The site on this DUF3052 domain-containing protein poses a problem of mixed chemistry. Its helices and loops set small hydrophobic patches among amides, acids and bases, so a binder has to cover the nonpolar surface without stranding the polar groups beside it. Nothing here has been measured; every structure and outcome is a computed prediction.

Target sequence: MDNILKKLRYGEQERIAVLNAPEDFHDRITGLLPDVQIDTEVNARYLYEFMIAFTPGSADVEKLGPACIQNLSDDGKLWLAYPKGSSRRYKTDINRDRGWETVEETGFRRVSQVAIDDDWSALRFRNTKHIKSAKQNN

Starting nanobody, the first parent: QLQLVESGGGLVQAGGSMRLSCAASGSGTFISSGWHRQAPGKQRELVAAIVKKYTYYDDSVKGRFTISRDNTKNTVYLQMNSLKVEDTAVYYCARLSDVDGKWQLYWGQGTQVTVSS

Predicted structure:
């Protein structure tokens, strides 16, 4: 199994945002990154180069998408985690293909997906100005 | 040089309304605009944001506050209705701009909003 940090394309940022995360994920990341400042709420004065927000449903996407973008650095990594269809712990109205309009209509596109654990997957969103071709996004 | 100028703060009785404005002096396009607040002894927190047509509101203000934008005046507004004593804070406009491919976050000077009981 690949290291979760490699899957999420962590690039040695000294400060990251981990929003609305399950306790076990937060503990996992804290244990892997003991010298990194991990914010569980957006710090208003910082532009993040790495953000992951847990969005269990479409309402969470609508709430957290604009909040993340307000403090995202240019070409910063934006991950939105959502429950897997196979999860026995979570029900959701979103999936890989549905529920992301709030983020995508602001100029971002899905560019990759990774599995976090048995219950969660994450989608990476990237500003389209950094994407060379729409075919590369499929 | 791009500067943000806030206006509209002051003293208001609980249950009242107030509108804050944040005008940009100089040319610039903004990726997102938002209002933050900082109450005494607390961290500065995001209250509302607007990115294109999409808006965010903190749960404590949803239904009472409205963020809006007038692109012809390069101005962002925060309409605050049904104000509570707990809304007392310094309110800061923050706007994210793309300057030659690099994103920069600009701040207004802050404006005091005081809600009396």
């Amino acid at each position: 199994m690949d290291n979760i940090l490699k899957k999420l394309r962590y690039g040695e940022q000294e400060r990251i945002a981990v929003l609305n995360a399950p306790e076990d994920f937060h503990d996992r990341i804290t244990g892997l990154l003991p010298d990194v400042q991990i914010d569980t709420e957006v710090n208003a004065r910082y532009l993040y180069e790495f953000m992951i927000a847990f969005t269990p449903g479409s309402a969470d996407v609508e709430k957290l998408g604009p909040a993340c973008i307000q403090n995202l650095s240019d070409d910063g990594k934006l991950w939105l985690a959502y429950p897997k269809g196979s999860s026995r712990r979570y029900k959701t109205d979103i999936n890989r293909d549905r529920g992301w309009e709030t983020v995508e209509e602001t100029g971002f596109r899905r560019v990759s997906q990774v599995a976090i654990d048995d219950d969660w997957s994450a989608l990476r969103f990237r500003n389209t100005k950094h994407i060379k071709s729409a075919k590369q996004n499929n | 040089q791009l500067q943000l100028v806030e206006s509209g703060g002051g003293l208001v009785q609980a249950g009242g309304s107030m509108r804050l404005s944040c005008a940009a002096s100089g040319s610039g396009t903004f990726i997102s605009s938002g209002w933050h607040r900082q109450a005494p002894g607390k961290q500065r927190e995001l209250v509302a944001a607007i990115v294109k047509k999409y808006t965010y509101y903190d749960d404590s203000v949803k239904g009472r506050f409205t963020i809006s934008r007038d692109n012809t005046k390069n101005t962002v507004y925060l309409q605050m209705n049904s104000l509570k004593v707990e809304d007392t804070a310094v309110y800061y406009c923050a706007r994210l701009s793309d300057v030659d491919g690099k994103w920069q976050l600009y701040w207004g000077q802050g404006t005091q909003v005081t809600v009396s009981s």

Numbering is sequential along each chain and follows no antibody scheme. Every swap is in the binder, and each trial is compared with the parent, the best design so far.

The first trial makes two swaps in CDR3, G101R and W103P. Gly101 grazes the target's Asp74 and Lys129, while Trp103 lies against target Leu72, Ser73, Asp74 and Phe108 and hydrogen-bonds to Asp74. The pair is predicted to be very unfavorable for binding, and no reliable pose emerges. Proline cannot replace a broad indole ring, and arginine may be repelled by the target's lysine, so either could be responsible.

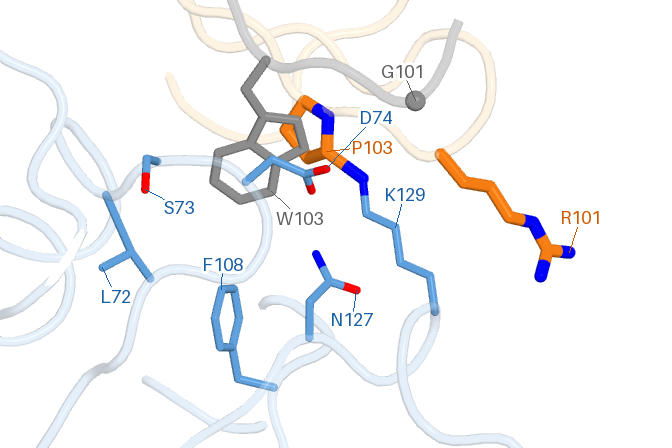
W103P and G101R near target Leu72, Asp74, Phe108 and Lys129, with old side chains gray, new ones orange and target residues blue. Each close-up shows one of several predicted models, with close polar atoms joined by dashes; the description keeps to bonds found in a majority of the models.

S32L replaces a CDR1 serine that rests against the target's Gln70 and hydrogen-bonds to it. Predicted binding with S32L worsens, and the binder's placement becomes uncertain. Leucine both removes a hydroxyl and adds bulk, and this trial alone cannot tell which matters.

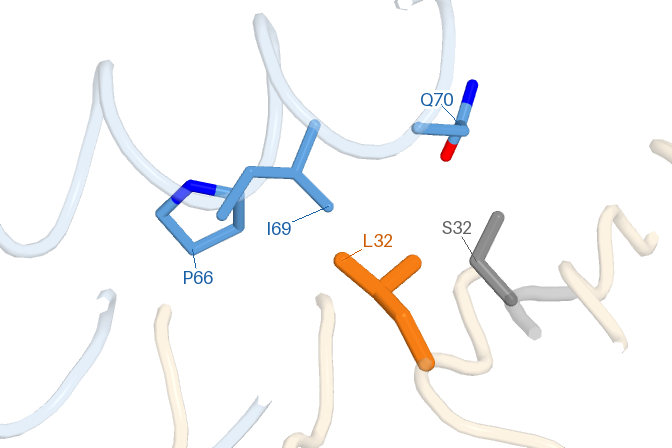
S32L beside the target's Pro66, Ile69 and Gln70.

One position earlier, I31F changes an isoleucine that just brushes the target's Ile69. The thing to know about this swap is that it greatly weakens the modelled interaction. There is no dependable pose to inspect, but a rigid phenyl ring may need more room than is available. A light contact need not mean there is space to fill.

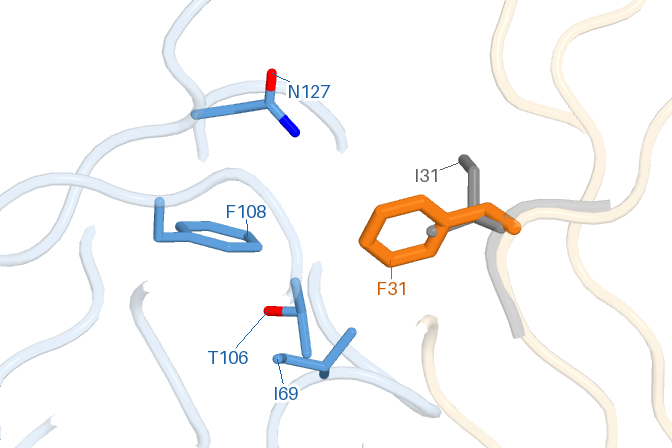
I31F laid onto the parent's pose, near target Ile69, Thr106, Phe108 and Asn127.

S97A takes the hydroxyl off a CDR3 serine that has no lasting contact with the target. The binder with S97A is expected to bind more avidly than the parent. Ala97 makes no consistent contact either, so the contacts do not explain the gain, though an effect on the loop's shape is possible. S97A is carried forward.

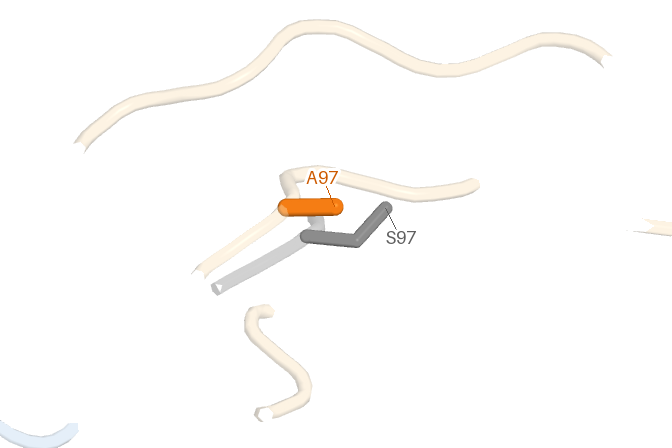
S97A in the binder, with no target residue close enough to show.

Next come K52S in CDR2 and D98V in CDR3. Lys52 leans on the target's Thr106, and Asp98 forms a salt bridge with the target's Lys129. Together the swaps are computed to be strongly unfavorable for binding, leaving no well-defined complex. Serine probably lacks the reach of lysine, and valine cannot pair with a charge, but the two costs cannot be separated here.

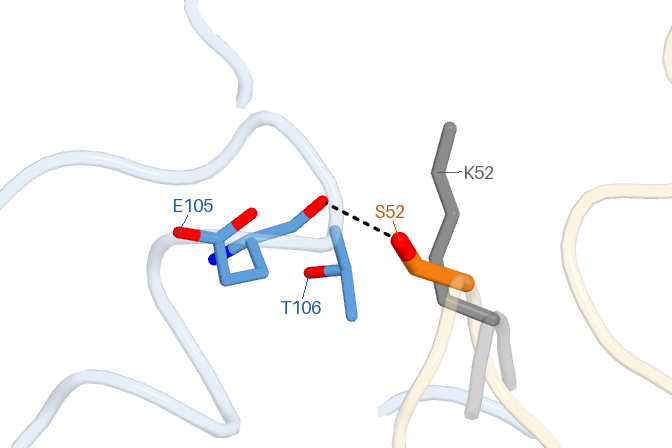
K52S beside the target's Glu105 and Thr106.

Y56K and L96S alter CDR2 and CDR3 at once. Tyr56 lies along Lys63 and Ala67 on a target helix, and Leu96 meets Leu47 in a target loop. Modelled binding with this pair worsens sharply, and the binder finds no convincing position. Lysine would bring a like charge toward target Lys63, while serine would give up a hydrophobic contact between two leucines. Both may contribute.

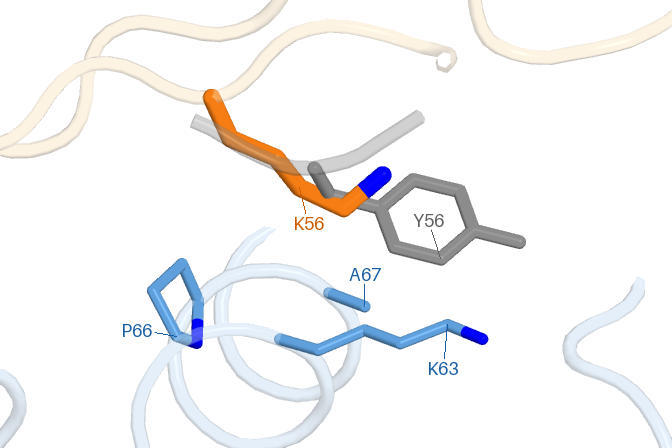
Y56K alongside the target's Lys63, Pro66 and Ala67.

The following trial combines K53Q with D98K. In this parent, Lys53 of CDR2 only skims the target's Glu105, while Asp98 keeps its salt bridge to target Lys129. The combination severely weakens the predicted interaction, and no trustworthy pose results. The charge reversal is a natural suspect, since it would set lysine against lysine, although removing a positive charge near the target's glutamate could also matter.

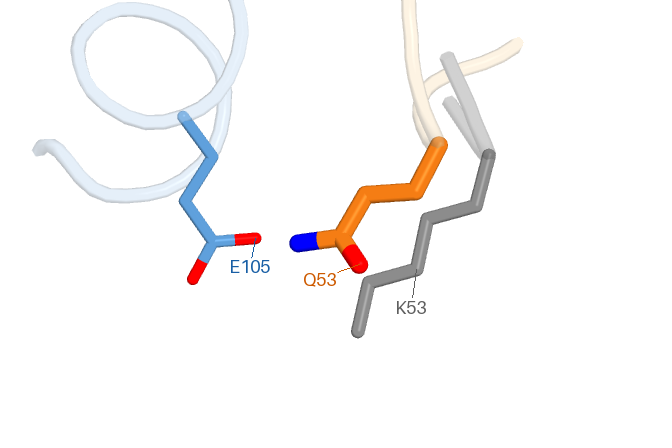
K53Q superimposed on the parent's pose, beside target Glu105.

A49I and G101D are tried together. Ala49 in CDR2 sits at the edge of contact with target Pro66 and Gln70, and Gly101 now makes a backbone hydrogen bond to target Lys129. This binder is predicted to hold the target more tightly than the parent. Ile49 settles against the target's Pro66, and Asp101 forms a salt bridge with its Lys129, so better packing or charge pairing could account for the gain. Elsewhere, binder Leu105 picks up target Arg45, binder Arg44 leaves target Ala44, and binder Leu46 and Tyr56 come away from target Ala67. Both swaps pass into the new parent.

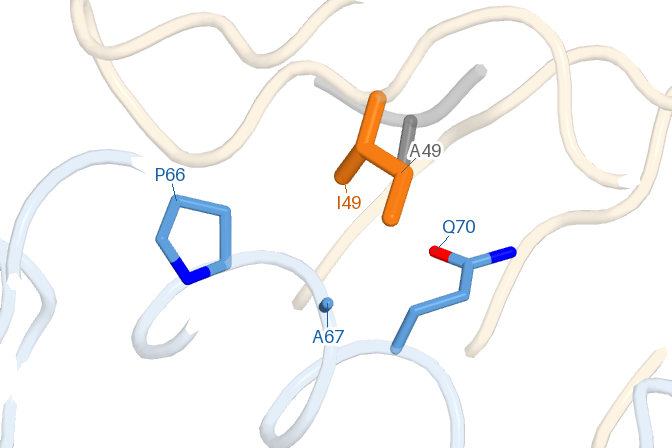
A49I next to the target's Pro66, Ala67 and Gln70.

G28V puts a branched side chain on a CDR1 glycine that makes no persistent target contact. The swap is predicted to be roughly neutral for binding. Val28 also stays clear of the target, which probably explains the indifference, and the parent keeps its glycine.

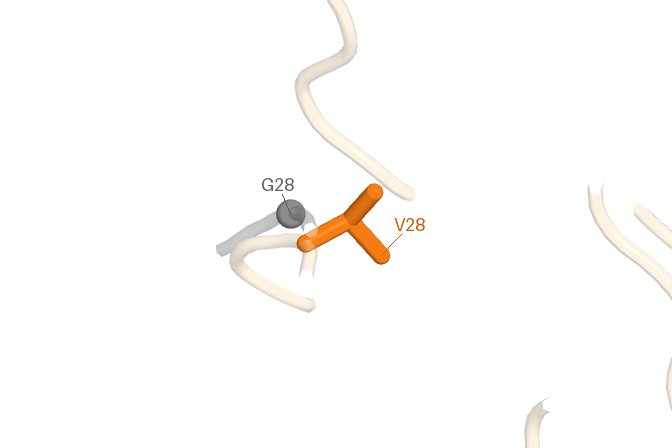
G28V in the binder, with no target residue near enough to draw.

S32N returns to the serine that touches and hydrogen-bonds to the target's Gln70. Computed binding with S32N worsens drastically, with no settled pose. Asparagine can both donate and accept hydrogen bonds, so polarity alone seems insufficient. Taken with the leucine result, this suggests that the position has little room for a larger side chain.

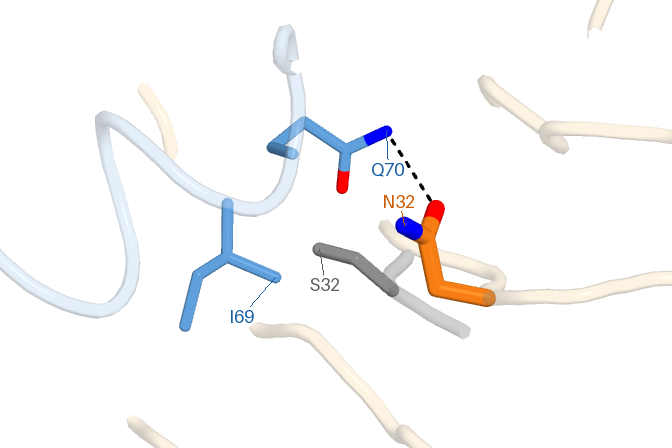
S32N beside the target's Ile69 and Gln70.

V51Y changes a CDR2 valine that sits against the target's Thr106. What matters about V51Y is that it greatly weakens the predicted interaction. The binder can no longer be placed with confidence. A compact valine probably suits the space next to the target's helices, where a tyrosine ring could hold the two surfaces apart.

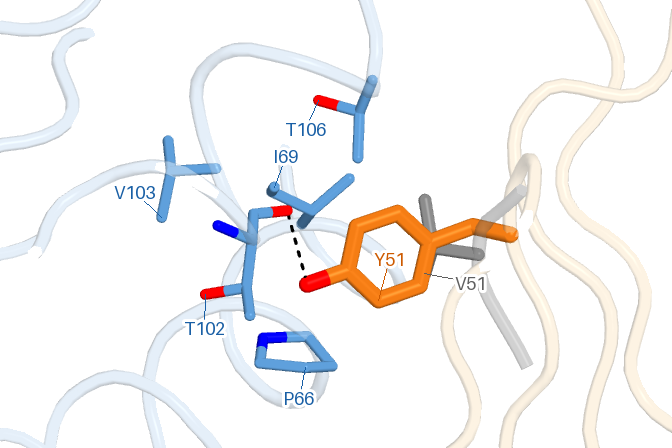
V51Y among the target's Pro66, Ile69, Thr102, Val103 and Thr106.

D98I changes only the aspartate that pairs with the target's Lys129. The binder with D98I is expected to bind far less avidly than the parent. Ile98 scarcely reaches that lysine, binder Asp101 loses its own salt bridge to it, and binder Trp103 comes off target Phe108. The aspartate therefore seems to position this stretch of CDR3 as well as supply a charge, which also fits the paired trials that put valine or lysine here.

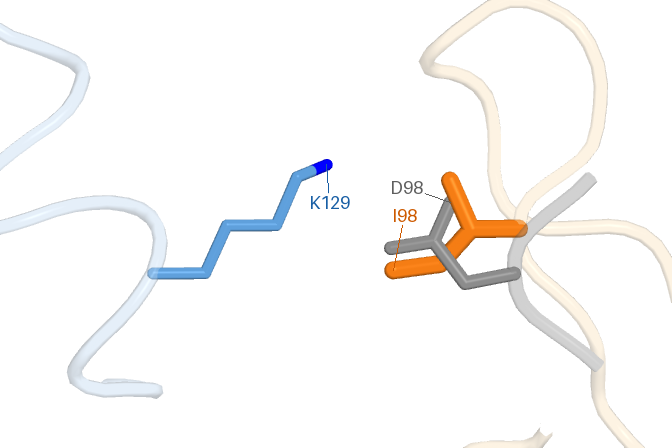
D98I next to the target's Lys129.

A94H sits at the base of CDR3, where Ala94 makes a backbone hydrogen bond to the target's Gln70. It is modelled as about neutral for binding. His94 lies against that glutamine and hydrogen-bonds to its backbone, and further hydrogen bonds join binder His36 to target Gln70 and binder Trp107 to the backbone of target Ala44. In exchange, binder Ser32 loses its hydrogen bond to the glutamine, and Trp107 its packing against target Arg45. The gains and losses apparently cancel, and the parent stays as it is.

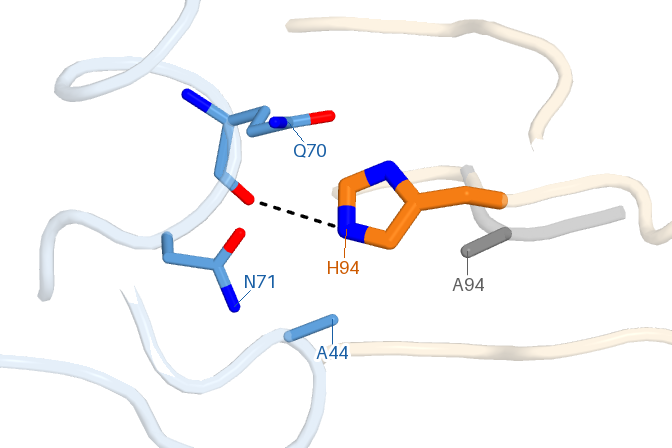
A94H near the target's Ala44, Gln70 and Asn71.

S32L now appears together with K53N. In the parent, Ser32 touches and hydrogen-bonds to target Gln70, and Lys53 makes only glancing contact with target Glu105. Predicted binding with these swaps falls steeply. Leu32 presses against target Ile69 and Gln70, while Asn53 remains marginal to the glutamate. Meanwhile the binder loses Ala94's backbone hydrogen bond to target Gln70, Asp101's salt bridge to target Lys129 and Leu105's contact with target Arg45. Leucine may be levering CDR3 out of place, though K53N could share the blame.

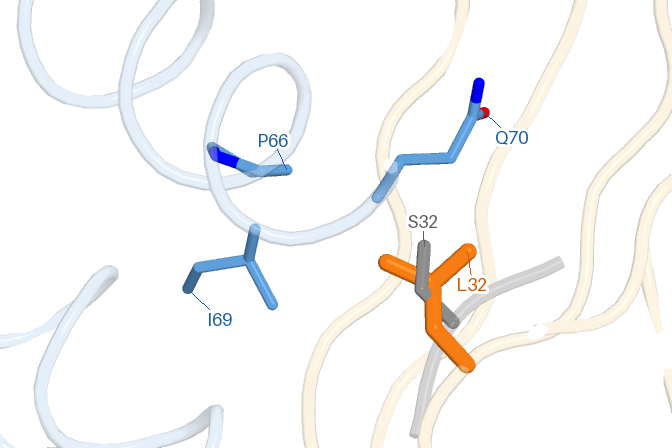
S32L with the target's Pro66, Ile69 and Gln70.

S32A and D101N change the serine hydrogen-bonded to target Gln70 and an aspartate salt-bridged to target Lys129. The point to take from this pair is that it strengthens the predicted interaction. Ala32 still nestles against the glutamine without the hydrogen bond, and Asn101 holds the lysine through a hydrogen bond in place of the salt bridge. Small size seems to count for more than the hydroxyl at position 32, and a neutral amide may ease repulsion from the binder's nearby Asp98. Neither swap can be credited alone, and both are kept.

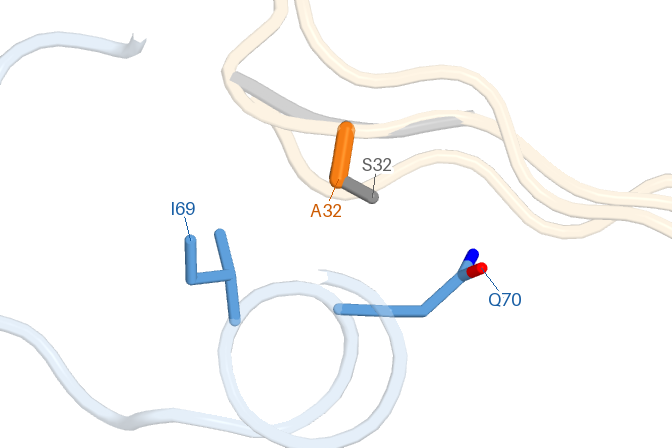
S32A beside the target's Ile69 and Gln70.

V51L and Y56D both fall in CDR2. Val51 now contacts the target's Pro66 and Thr106, and Tyr56 covers its Lys63 and Pro66. This binder is predicted to bind much less avidly than the parent, and it has no reliable pose. Leucine may crowd position 51, as tyrosine seemed to. Aspartate could in principle pair with the target's lysine, but it gives up the ring's packing surface. Either swap could explain the loss.

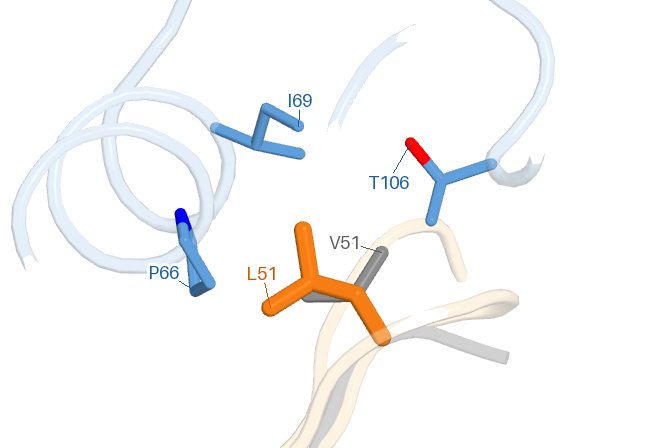
V51L overlaid on the parent's pose, near target Pro66, Ile69 and Thr106.

The best design overall carries S32A, A49I, S97A and G101N relative to the start. It is predicted to bind far better than the starting nanobody, and its interface is modelled with confidence.

Final sequence: QLQLVESGGGLVQAGGSMRLSCAASGSGTFIASGWHRQAPGKQRELVAIIVKKYTYYDDSVKGRFTISRDNTKNTVYLQMNSLKVEDTAVYYCARLADVDNKWQLYWGQGTQVTVSS

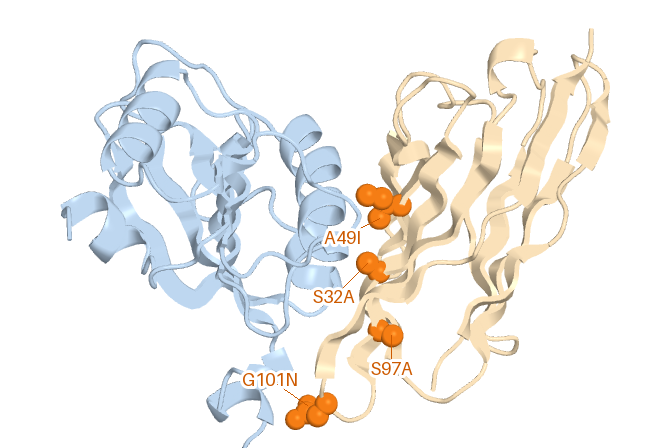
The whole final complex, with the target pale blue, the binder pale orange and the side chains that differ from the start as orange spheres.

The predictions favor a binder that fits closely against the target helix bearing Pro66 and Gln70. That means a small residue such as alanine at binder position 32, a compact valine at 51 and isoleucine at 31. Isoleucine at 49 and tyrosine at 56 cover the target's proline, although the evidence for both comes from paired swaps. In the final model, binder Lys52, Lys53 and Tyr54 also engage the target around Glu105 and Thr106, but none was tested alone.

In CDR3, the clearest preference is for aspartate at 98 opposite target Lys129, with asparagine at 101 as a compatible neighbor and alanine preferred to serine at 97. The favored designs keep binder Trp103 across target Leu72 to Asp74, and binder Leu96, Leu105 and framework Trp107 over the target loop from Ala44 to Leu47. The predictions argue against added bulk at binder positions 31, 32 and 51, against losing the negative charge at 98, and, less specifically, against stripping away the aromatic and leucine contacts. They favor close fit and a well-placed charge over simply adding hydrogen bonds or larger side chains.